# Substitutions in a minibinder against a tail fiber assembly protein

The surface that the binder covered on this tail fiber assembly protein consisted of short strands and their flanking loops, with aromatic and aliphatic side chains lying beside charged ones. The binder, a 91-residue minibinder, laid its first helix across this patch and paired its sixth strand with a strand of the target.

Target sequence: MLRHYFSDVSGVLRASIKNRPNNEGFSTTQALPDVELAENEYLAMLDENGKVNMWPDKEDSGCTWQIKTRFEKVTAYSKETKEPKQFDDKTLVTYDYTLTKPPHQYVNWNEELDDWQVDTEAKYEAELQQVTDTRASLYVQMVDRLNNEAKMIRRVEGDEAKAMAYEEQANAAYLKIRADNPWPELPEA

Starting binder sequence: SNSSGVTVKVERKDGKVFVTIIFKDGKIIRFALPDDTAPWLVVVITIVVIADYLDKNNLPFPDWIDIEVDGKTYRGERKGNKPLYEIYEKN

Backbone model:
Amino acid sequence: MLRHYFSDVSGVLRASIKNRPNNEGFSTTQALPDVELAENEYLAMLDENGKVNMWPDKEDSGCTWQIKTRFEKVTAYSKETKEPKQFDDKTLVTYDYTLTKPPHQYVNWNEELDDWQVDTEAKYEAELQQVTDTRASLYVQMVDRLNNEAKMIRRVEGDEAKAMAYEEQANAAYLKIRADNPWPELPEA
Amino acid sequence: SNSSGVTVKVERKDGKVFVTIIFKDGKIIRFALPDDTAPWLVVVITIVVIADYLDKNNLPFPDWIDIEVDGKTYRGERKGNKPLYEIYEKN
């Protein structure tokens, strides 16, 4: 006959002694469940409210051996959308999630590699659009105004030299915008 | 010799039983029990305290813990990979 001793704080099974028939605090002779515990499972002597009782063998205690699971929260990432989700433990992460964080948004999950794979074409297209939008904005701000001013100076004032000076400034701004905002390099075919 | 990496000293003085536990990482836990505490109960309480600390801190569990009380040596021996010790008196 075994007497099983448990923690007065957590109720977790800690020790067993043969031939201790006398009732003792934070102990029980209730048999351990006849089950094989998983690596992250443990036994605790708790009442129906999850509380530890000094005298679990007392008739009205309601105390039994309970199988508990040690959980450590983890973040995993959707293989489809890359959205993060918290799971209570790594063993609870579903097939459609990975523990591997995507390095950026231009990746697709590759099951054979068990890793994210860069979509070089999507990345290039996004970078191209960004440069296109940047250049377009700068042309409006810095080139189109100068050209419109030159147009009005020539038409209204008749001052060709002043109009040409504005056009030269517009040309210089155009070339500088292109030099400062180059197209991204094409991915290799 | 102590292959567990846990050292336990039990002293009786000033009407109490003092237990000092020295862990391999240098942590020291001390507590006192009434002088009339039975030797085997001193052993059980000490092993529960050791197992609780190691489990809480994710530290390695020794395969056995030897504790001397009143000239007798008791062993808590771990079966499997869980912090569960079977306690018996060594002869």
């Amino acid at each position: 006959m075994l007497r099983h001793y448990f923690s007065d704080v957590s109720g977790v099974l800690r020790a067993s002694i043969k031939n201790r028939p006398n009732n003792e605090g934070f102990s029980t002779t209730q048999a351990l469940p006849d089950v094989e515990l998983a690596e992250n499972e443990y036994l605790a002597m708790l009442d129906e409210n999850g509380k530890v009782n000094m005298w679990p063998d007392k008739e009205d205690s309601g105390c039994t051996w309970q199988i508990k699971t040690r959980f450590e929260k983890v973040t995993a990432y959707s293989k489809e959308t890359k959205e993060p989700k918290q799971f209570d433990d790594k063993t609870l992460v579903t097939y459609d999630y990975t523990l591997t964080k995507p390095p950026h948004q231009y990746v697709n999950w590759n099951e054979e590699l068990d890793d994210w794979q860069v979509d070089t074409e999507a990345k290039y297209e996004a970078e191209l659009q960004q440069v296109t939008d940047t250049r377009a904005s700068l042309y409006v701000q810095m080139v189109d105004r100068l050209n419109n001013e030159a147009k009005m100076i020539r038409r209204v004032e008749g001052d060709e030299a002043k109009a040409m000076a504005y056009e030269e400034q517009a040309n210089a701004a155009y070339l500088k915008i292109r030099a400062d905002n180059p197209w991204p390099e094409l991915p290799e075919a | 010799s102590n292959s567990s990496g846990v050292t336990v000293k039990v002293e009786r003085k000033d009407g109490k039983v003092f237990v000092t536990i020295i862990f391999k990482d240098g942590k020291i836990i001390r507590f006192a029990l009434p002088d009339d505490t039975a030797p085997w109960l001193v052993v059980v309480i000490t092993i529960v305290v050791i197992a609780d600390y190691l489990d809480k801190n994710n530290l390695p569990f020794p395969d056995w813990i030897d504790i001397e009380v009143d000239g007798k040596t008791y062993r808590g021996e771990r079966k499997g990979n869980k912090p569960l010790y079977e306690i018996y008196e060594k002869n």

All structures and binding changes here were computed, not measured, and each outcome reflects how a structure prediction model rated that variant's interface. Every substitution was made in the binder, on the running best, which was initially the starting design.

## D55S

The model suggested that D55S left affinity for the target far lower than before. Asp55, on the binder's helix, had packed against target Arg14 and formed salt bridges with both it and Arg70. Serine is shorter and uncharged, so it presumably could not hold those arginines. The variant had no reliable placement on the target and was dropped.

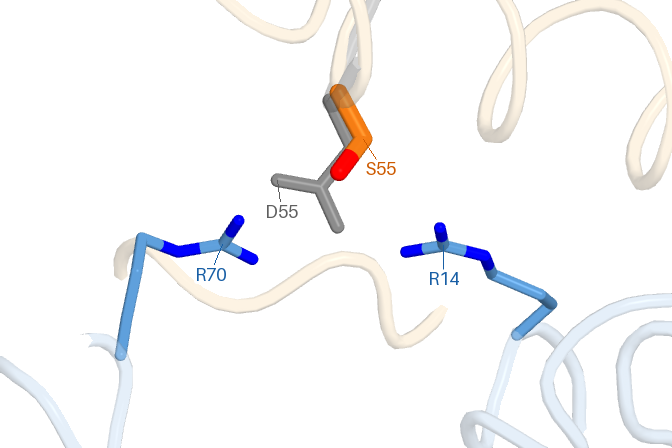
D55S laid onto the earlier design's pose, with the old side chain in gray, the new one in orange and target Arg14 and Arg70 in blue. Dashes in these pictures mark polar contacts in a single prediction; the description keeps to bonds found in a majority of the models.

## N58R

Once N58R was adopted, the binder was predicted to bind more tightly. In a binder loop, Asn58 had only grazed target Glu72. The longer arginine made a salt bridge with it and packed against target Arg70. These gains apparently outweighed the repulsion between the arginines and the loss of binder Lys82's packing on target Leu37. This design became the running best.

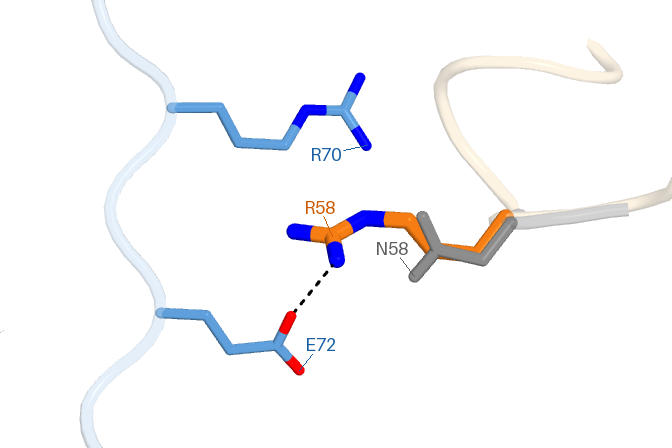
N58R beside target Arg70 and Glu72.

## Y85R

The Y85R variant was expected to lose much of its affinity. Tyr85, in the binder's sixth strand, had made backbone hydrogen bonds with target Arg14 and Ser16, whereas the variant could not be positioned with confidence. Arginine can make the same backbone bonds, so the contacts do not explain this. Perhaps the ring supported the strand, or a positive charge was unwelcome near Arg14. Tyrosine stayed.

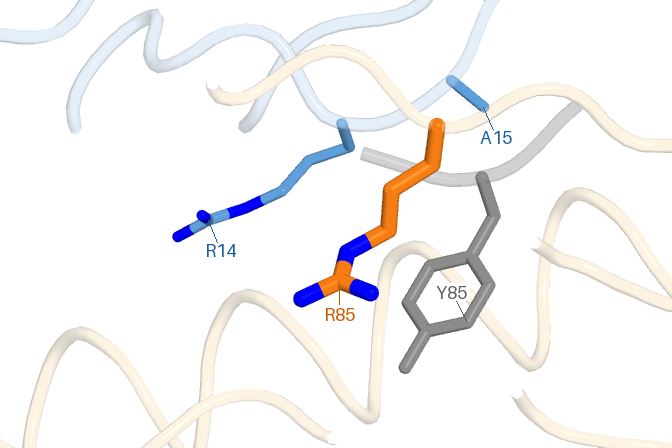
Y85R with target Arg14 and Ala15.

## D52N

Once D52N was made, the modelled interaction was severely undermined. On the binder's helix, Asp52 had donated its carboxylate to a salt bridge with target Arg14 and a hydrogen bond with Ser7, despite lying near the like-charged Asp8. Asparagine hydrogen-bonded to both Ser7 and Arg14 but could not form the salt bridge. Since the shape hardly changed, I read this as a need for the charge. Aspartate was retained.

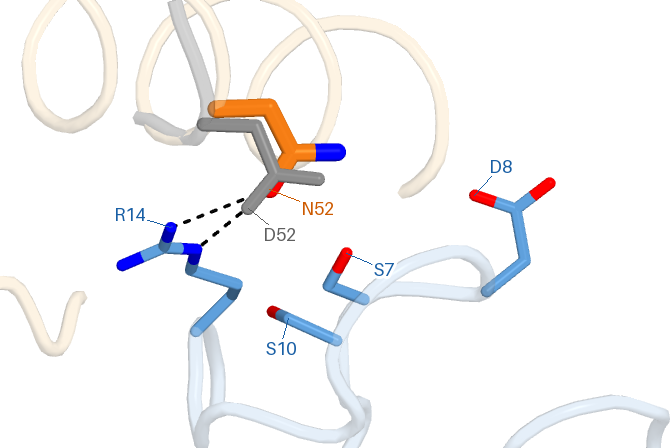
D52N among target Ser7, Asp8, Ser10 and Arg14.

## D55N

Predicted binding strength for D55N seemed far lower than for the running best, and no dependable binding mode emerged. Asparagine preserves the size of binder Asp55, but not the charge that paired with target Arg14 and Arg70. Taken with the serine result, this suggested that polarity alone was insufficient. The variant was discarded.

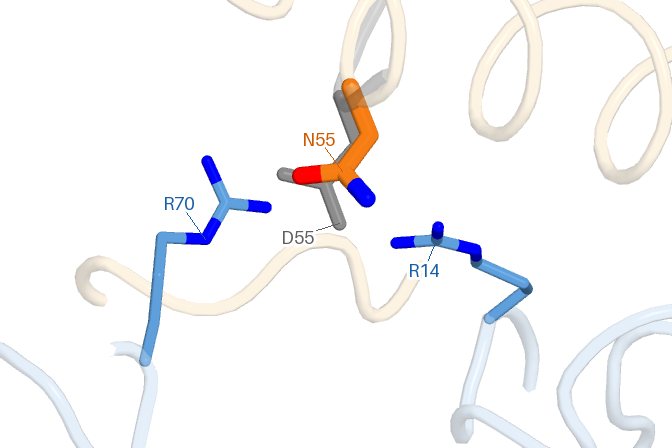
D55N laid onto the earlier design's pose, beside target Arg14 and Arg70.

## V48T

The model suggested that V48T left affinity much lower than before. Val48, on the binder's helix, had packed against target Arg14; with threonine, the complex became uncertain. Exchanging a methyl for a hydroxyl barely alters shape, so the likely cost was putting a polar group into a nonpolar contact. Valine remained.

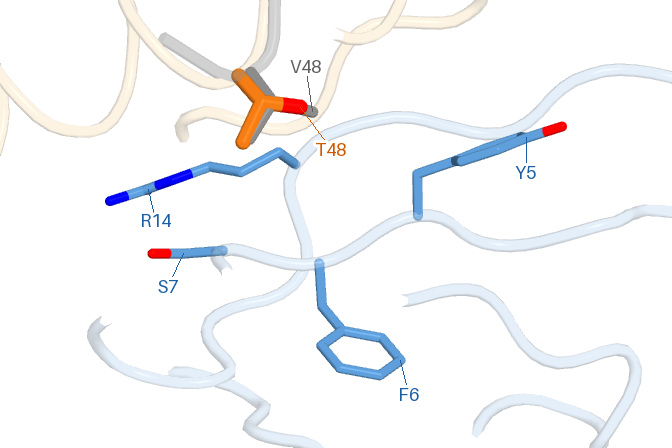
V48T with target Tyr5, Phe6, Ser7 and Arg14.

## R58Y

With R58Y in place, the binder was predicted to bind about as before. Tyrosine packed against target Arg70 and Glu72, giving up the salt bridge but also removing the like-charge pairing, and binder Lys82 regained target Leu37. Reaching these residues with a large side chain may have mattered more than charge. Arg58 stayed in the running best.

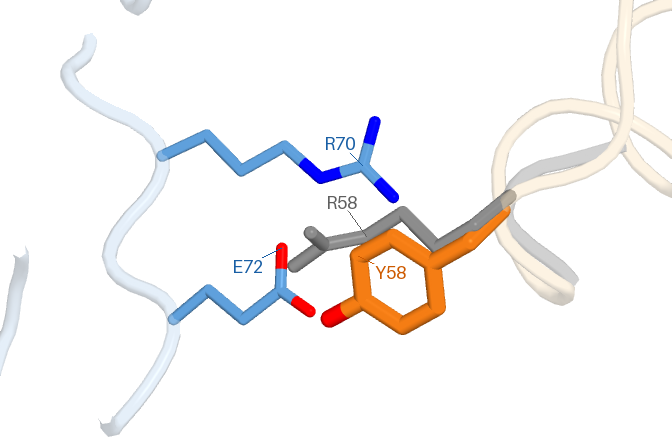
R58Y beside target Arg70 and Glu72.

## W40Y

The W40Y variant was expected to gain affinity. In the running best, Trp40 on the binder's helix had packed against target Ile17 and Arg20. Tyrosine kept Arg20, let go of Ile17, and both packed against and hydrogen-bonded to Glu24. Binder Lys82 also recovered target Leu37. A smaller ring with a hydroxyl plausibly suited this charged edge of the site, and Tyr40 was carried forward.

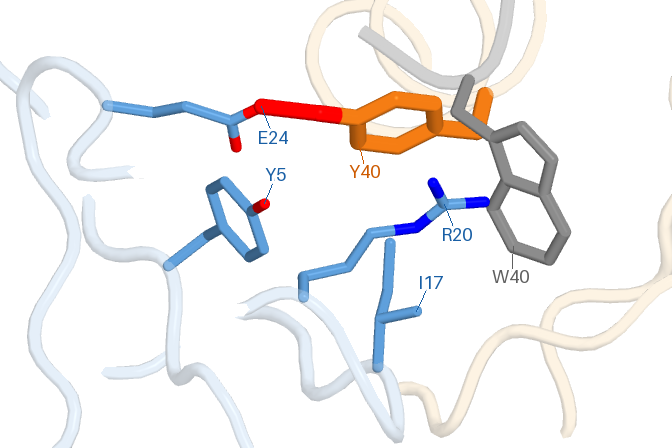
W40Y with target Tyr5, Ile17, Arg20 and Glu24.

## E86Q

Once E86Q was made, the predicted interaction was essentially preserved. Glu86, in the binder's sixth strand, had only brushed target Ser16 and Lys18, and glutamine was equally marginal against Leu2 and Ser16. Binder Lys82 slipped off target Leu37, a contact that came and went without tracking the outcomes. The charge seemed dispensable, and the running best was unchanged.

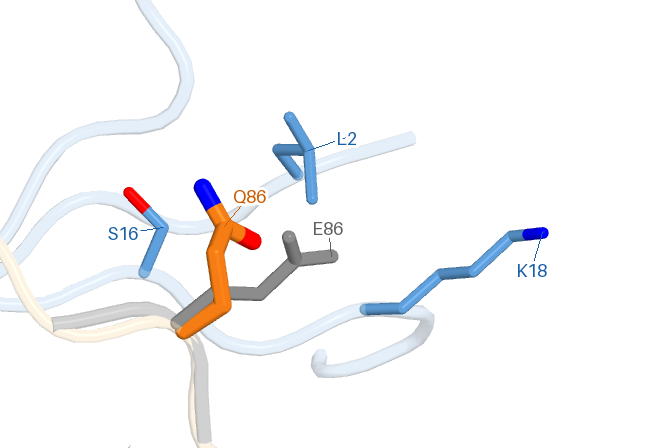
E86Q near target Leu2, Ser16 and Lys18.

## L41A

Computed binding strength for L41A seemed level with the running best. Leu41, on the binder's helix, had lightly touched target Tyr5 and Glu24, and alanine made no lasting contact. A backbone hydrogen bond between binder Asp55 and target Arg70 also disappeared. Neither loss appeared to matter much, and the substitution was not kept.

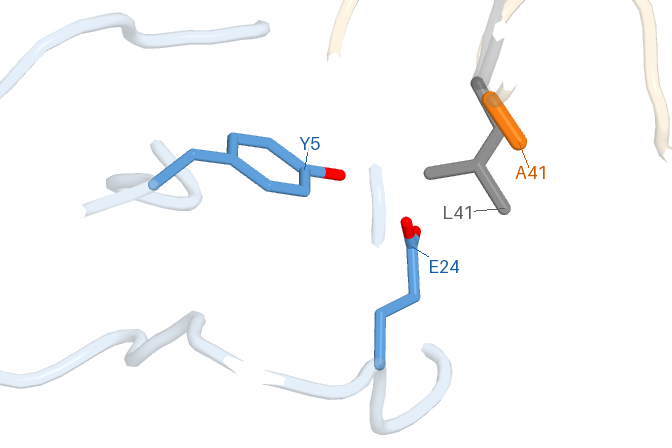
L41A near target Tyr5 and Glu24.

## A51G

The model suggested that A51G left affinity roughly where it was. Ala51, on the binder's helix, had packed against target Arg14, while glycine made a backbone hydrogen bond to it. Binder Val48 gained packing on target Ser7, but binder Lys82 lost its bond to the target's Glu39 backbone and binder Leu84 its packing on Arg14. These shifts may have cancelled out. Alanine stayed.

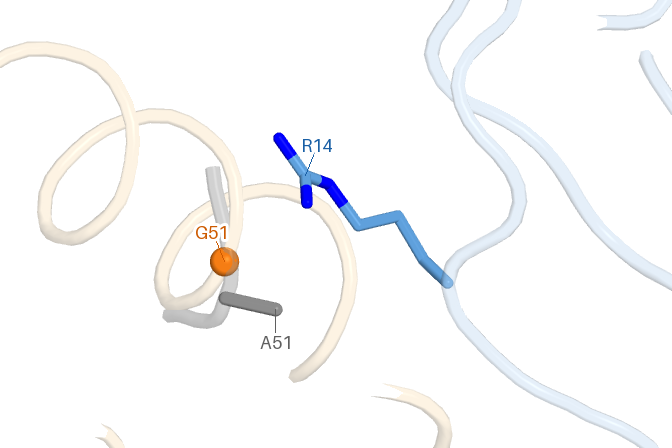
A51G against target Arg14.

## V44A

Once V44A was adopted, the binder was predicted to bind more tightly. Val44, on its helix, had packed against target Tyr5 and Ile17, and alanine kept only Tyr5. However, binder Val48 now reached Tyr5 and binder Leu41 packed on target Glu24, while binder Tyr40 lost its contacts with Glu24. The smaller side chain may have let the helix settle more snugly, and Tyr40's hydrogen bond was apparently not essential. This became the running best.

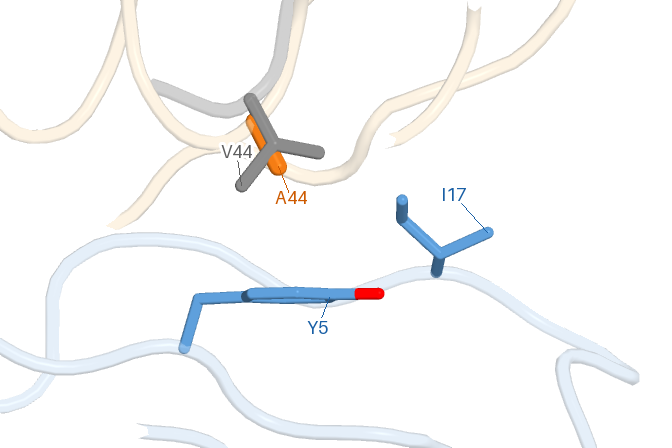
V44A with target Tyr5 and Ile17.

## N81D

The N81D variant was expected to keep about the affinity of the running best. Neither residue at this binder loop position engaged the target consistently, so the added charge probably had no partner. Binder Val48 picked up target Ser7 without evident benefit, and Asn81 was retained.

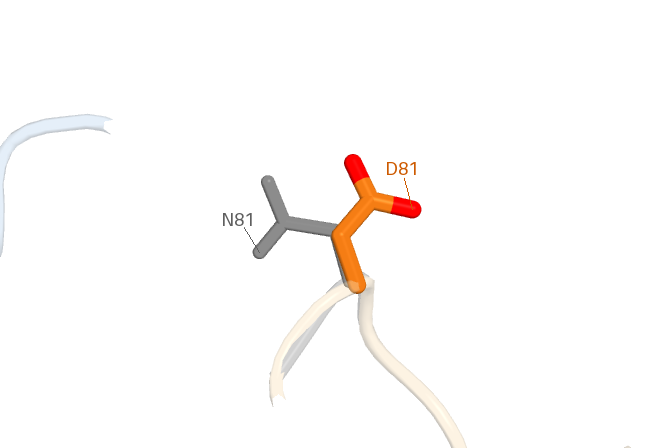
N81D, with no target residue close enough to draw.

## D52Q

Once D52Q was made, the predicted interaction was greatly weakened, and the binder's placement became unreliable. Glutamine is longer than binder Asp52, which had bonded to target Ser7 and Arg14, and it is neutral. As with asparagine, losing the salt bridge to Arg14 was the probable cause. The variant was set aside.

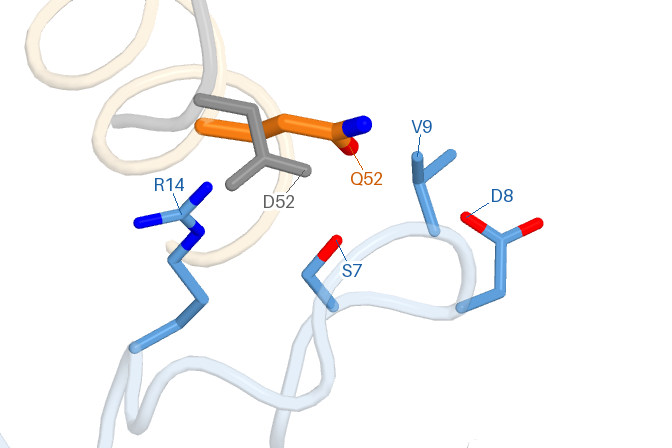
D52Q among target Ser7, Asp8, Val9 and Arg14.

## A51E

Modelled binding strength for A51E seemed far below that of the running best, with no convincing arrangement of the complex. Glutamate might look like a natural partner for target Arg14, but binder Ala51 had already been packed against that residue. Since glycine was tolerated, I suspect a lack of room, or repulsion from binder Asp52 and Asp55. Alanine was kept.

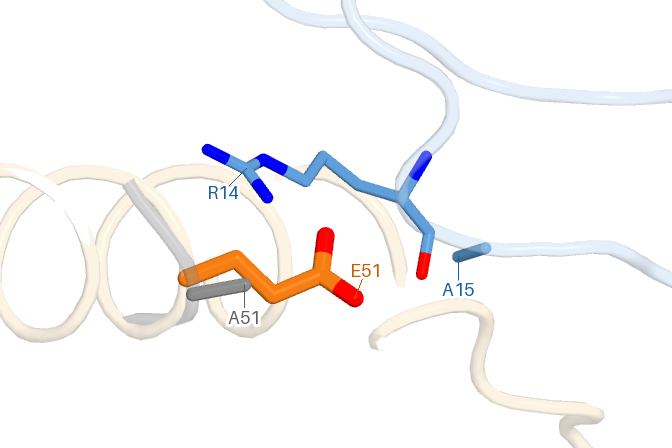
A51E laid onto the earlier design's pose, with target Arg14 and Ala15.

## V6I

The model suggested that V6I left affinity about where it was. This position, in the binder's first strand, had no persistent contact with the target before or after, so the extra carbon presumably added nothing to the interface. It was not carried forward.

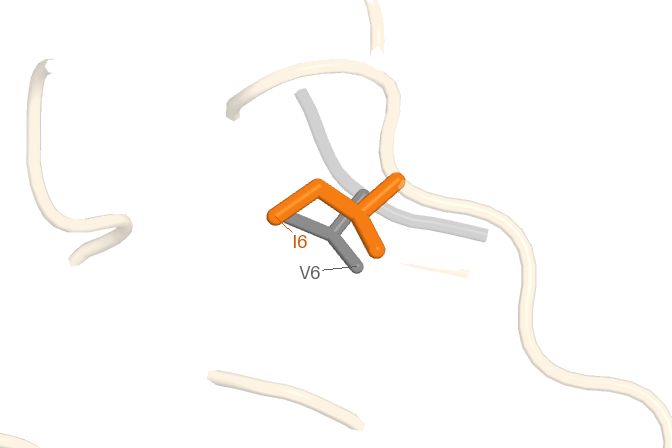
V6I, with no target residue near enough to show.

## D55Y

With D55Y in place, the binder was predicted to bind far more loosely and had no well-defined position. Binder Asp55 had formed salt bridges with target Arg14 and Arg70, plus a backbone hydrogen bond with Arg70. Tyrosine can stack on arginine, but like serine and asparagine it lacks the negative charge, which was the likeliest common cause. Aspartate stayed.

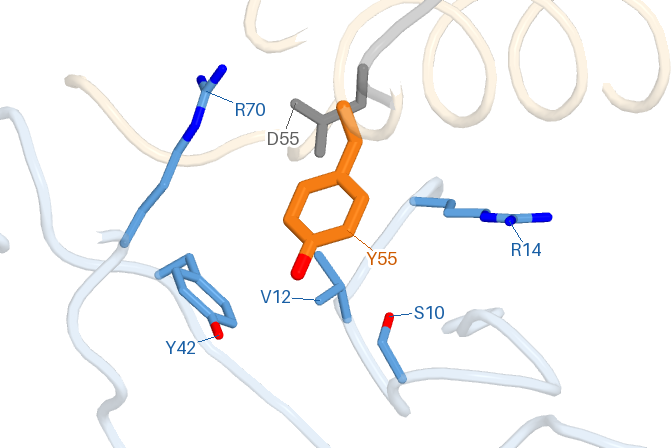
D55Y among target Ser10, Val12, Arg14, Tyr42 and Arg70.

## F18H

The F18H variant was expected to retain roughly the affinity of the running best. Neither ring, in the binder's second strand, made a stable contact with the target, which probably explains the indifference. The running best stood.

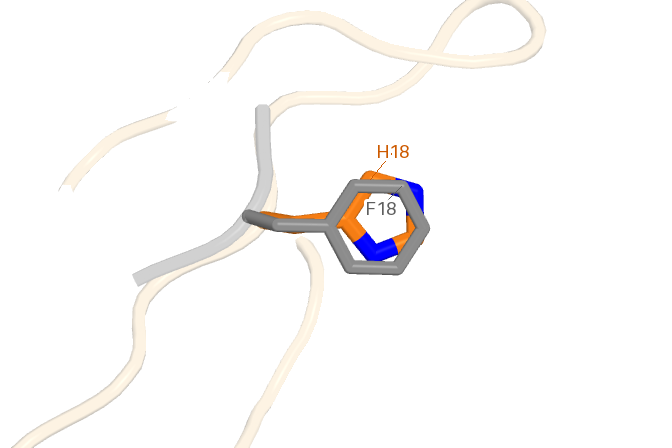
F18H, with no target residue within drawing range.

## The final design and what the target favors

The overall best design combined N58R, W40Y and V44A. Its interface was confidently modelled, and its predicted binding was far better than that of the starting design.

Final binder sequence: SNSSGVTVKVERKDGKVFVTIIFKDGKIIRFALPDDTAPYLVVAITIVVIADYLDKNRLPFPDWIDIEVDGKTYRGERKGNKPLYEIYEKN

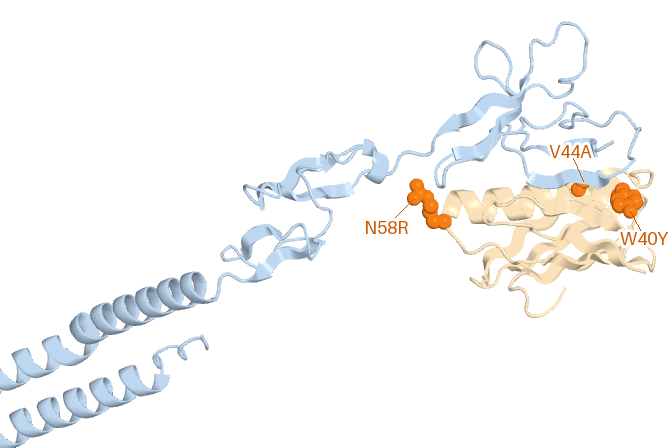
The whole final complex, with the target in pale blue, the binder in pale orange and the side chains that differ from the start as orange spheres.

The predictions favor a binder organized around target Arg14. Binder positions 52 and 55 should keep their aspartates, which paired with Arg14 and, for Asp55, with Arg70 too; every neutral replacement tried was very costly. Beside them, the model preferred nonpolar valine to threonine at binder position 48, and alanine or glycine to glutamate at 51.

Elsewhere, the predictions favor a small alanine at binder position 44 against target Tyr5, tyrosine at 40 against target Ile17 and Arg20, and a large side chain at 58, either arginine or tyrosine, reaching target Arg70 and Glu72. They also favor tyrosine over arginine at binder position 85, in the strand that paired with target Arg14 and Ser16. Binder Lys82, Leu84 and Ile87 completed the interface but were never varied, while the substitutions tried at binder positions 6, 18, 41, 81 and 86 made little predicted difference.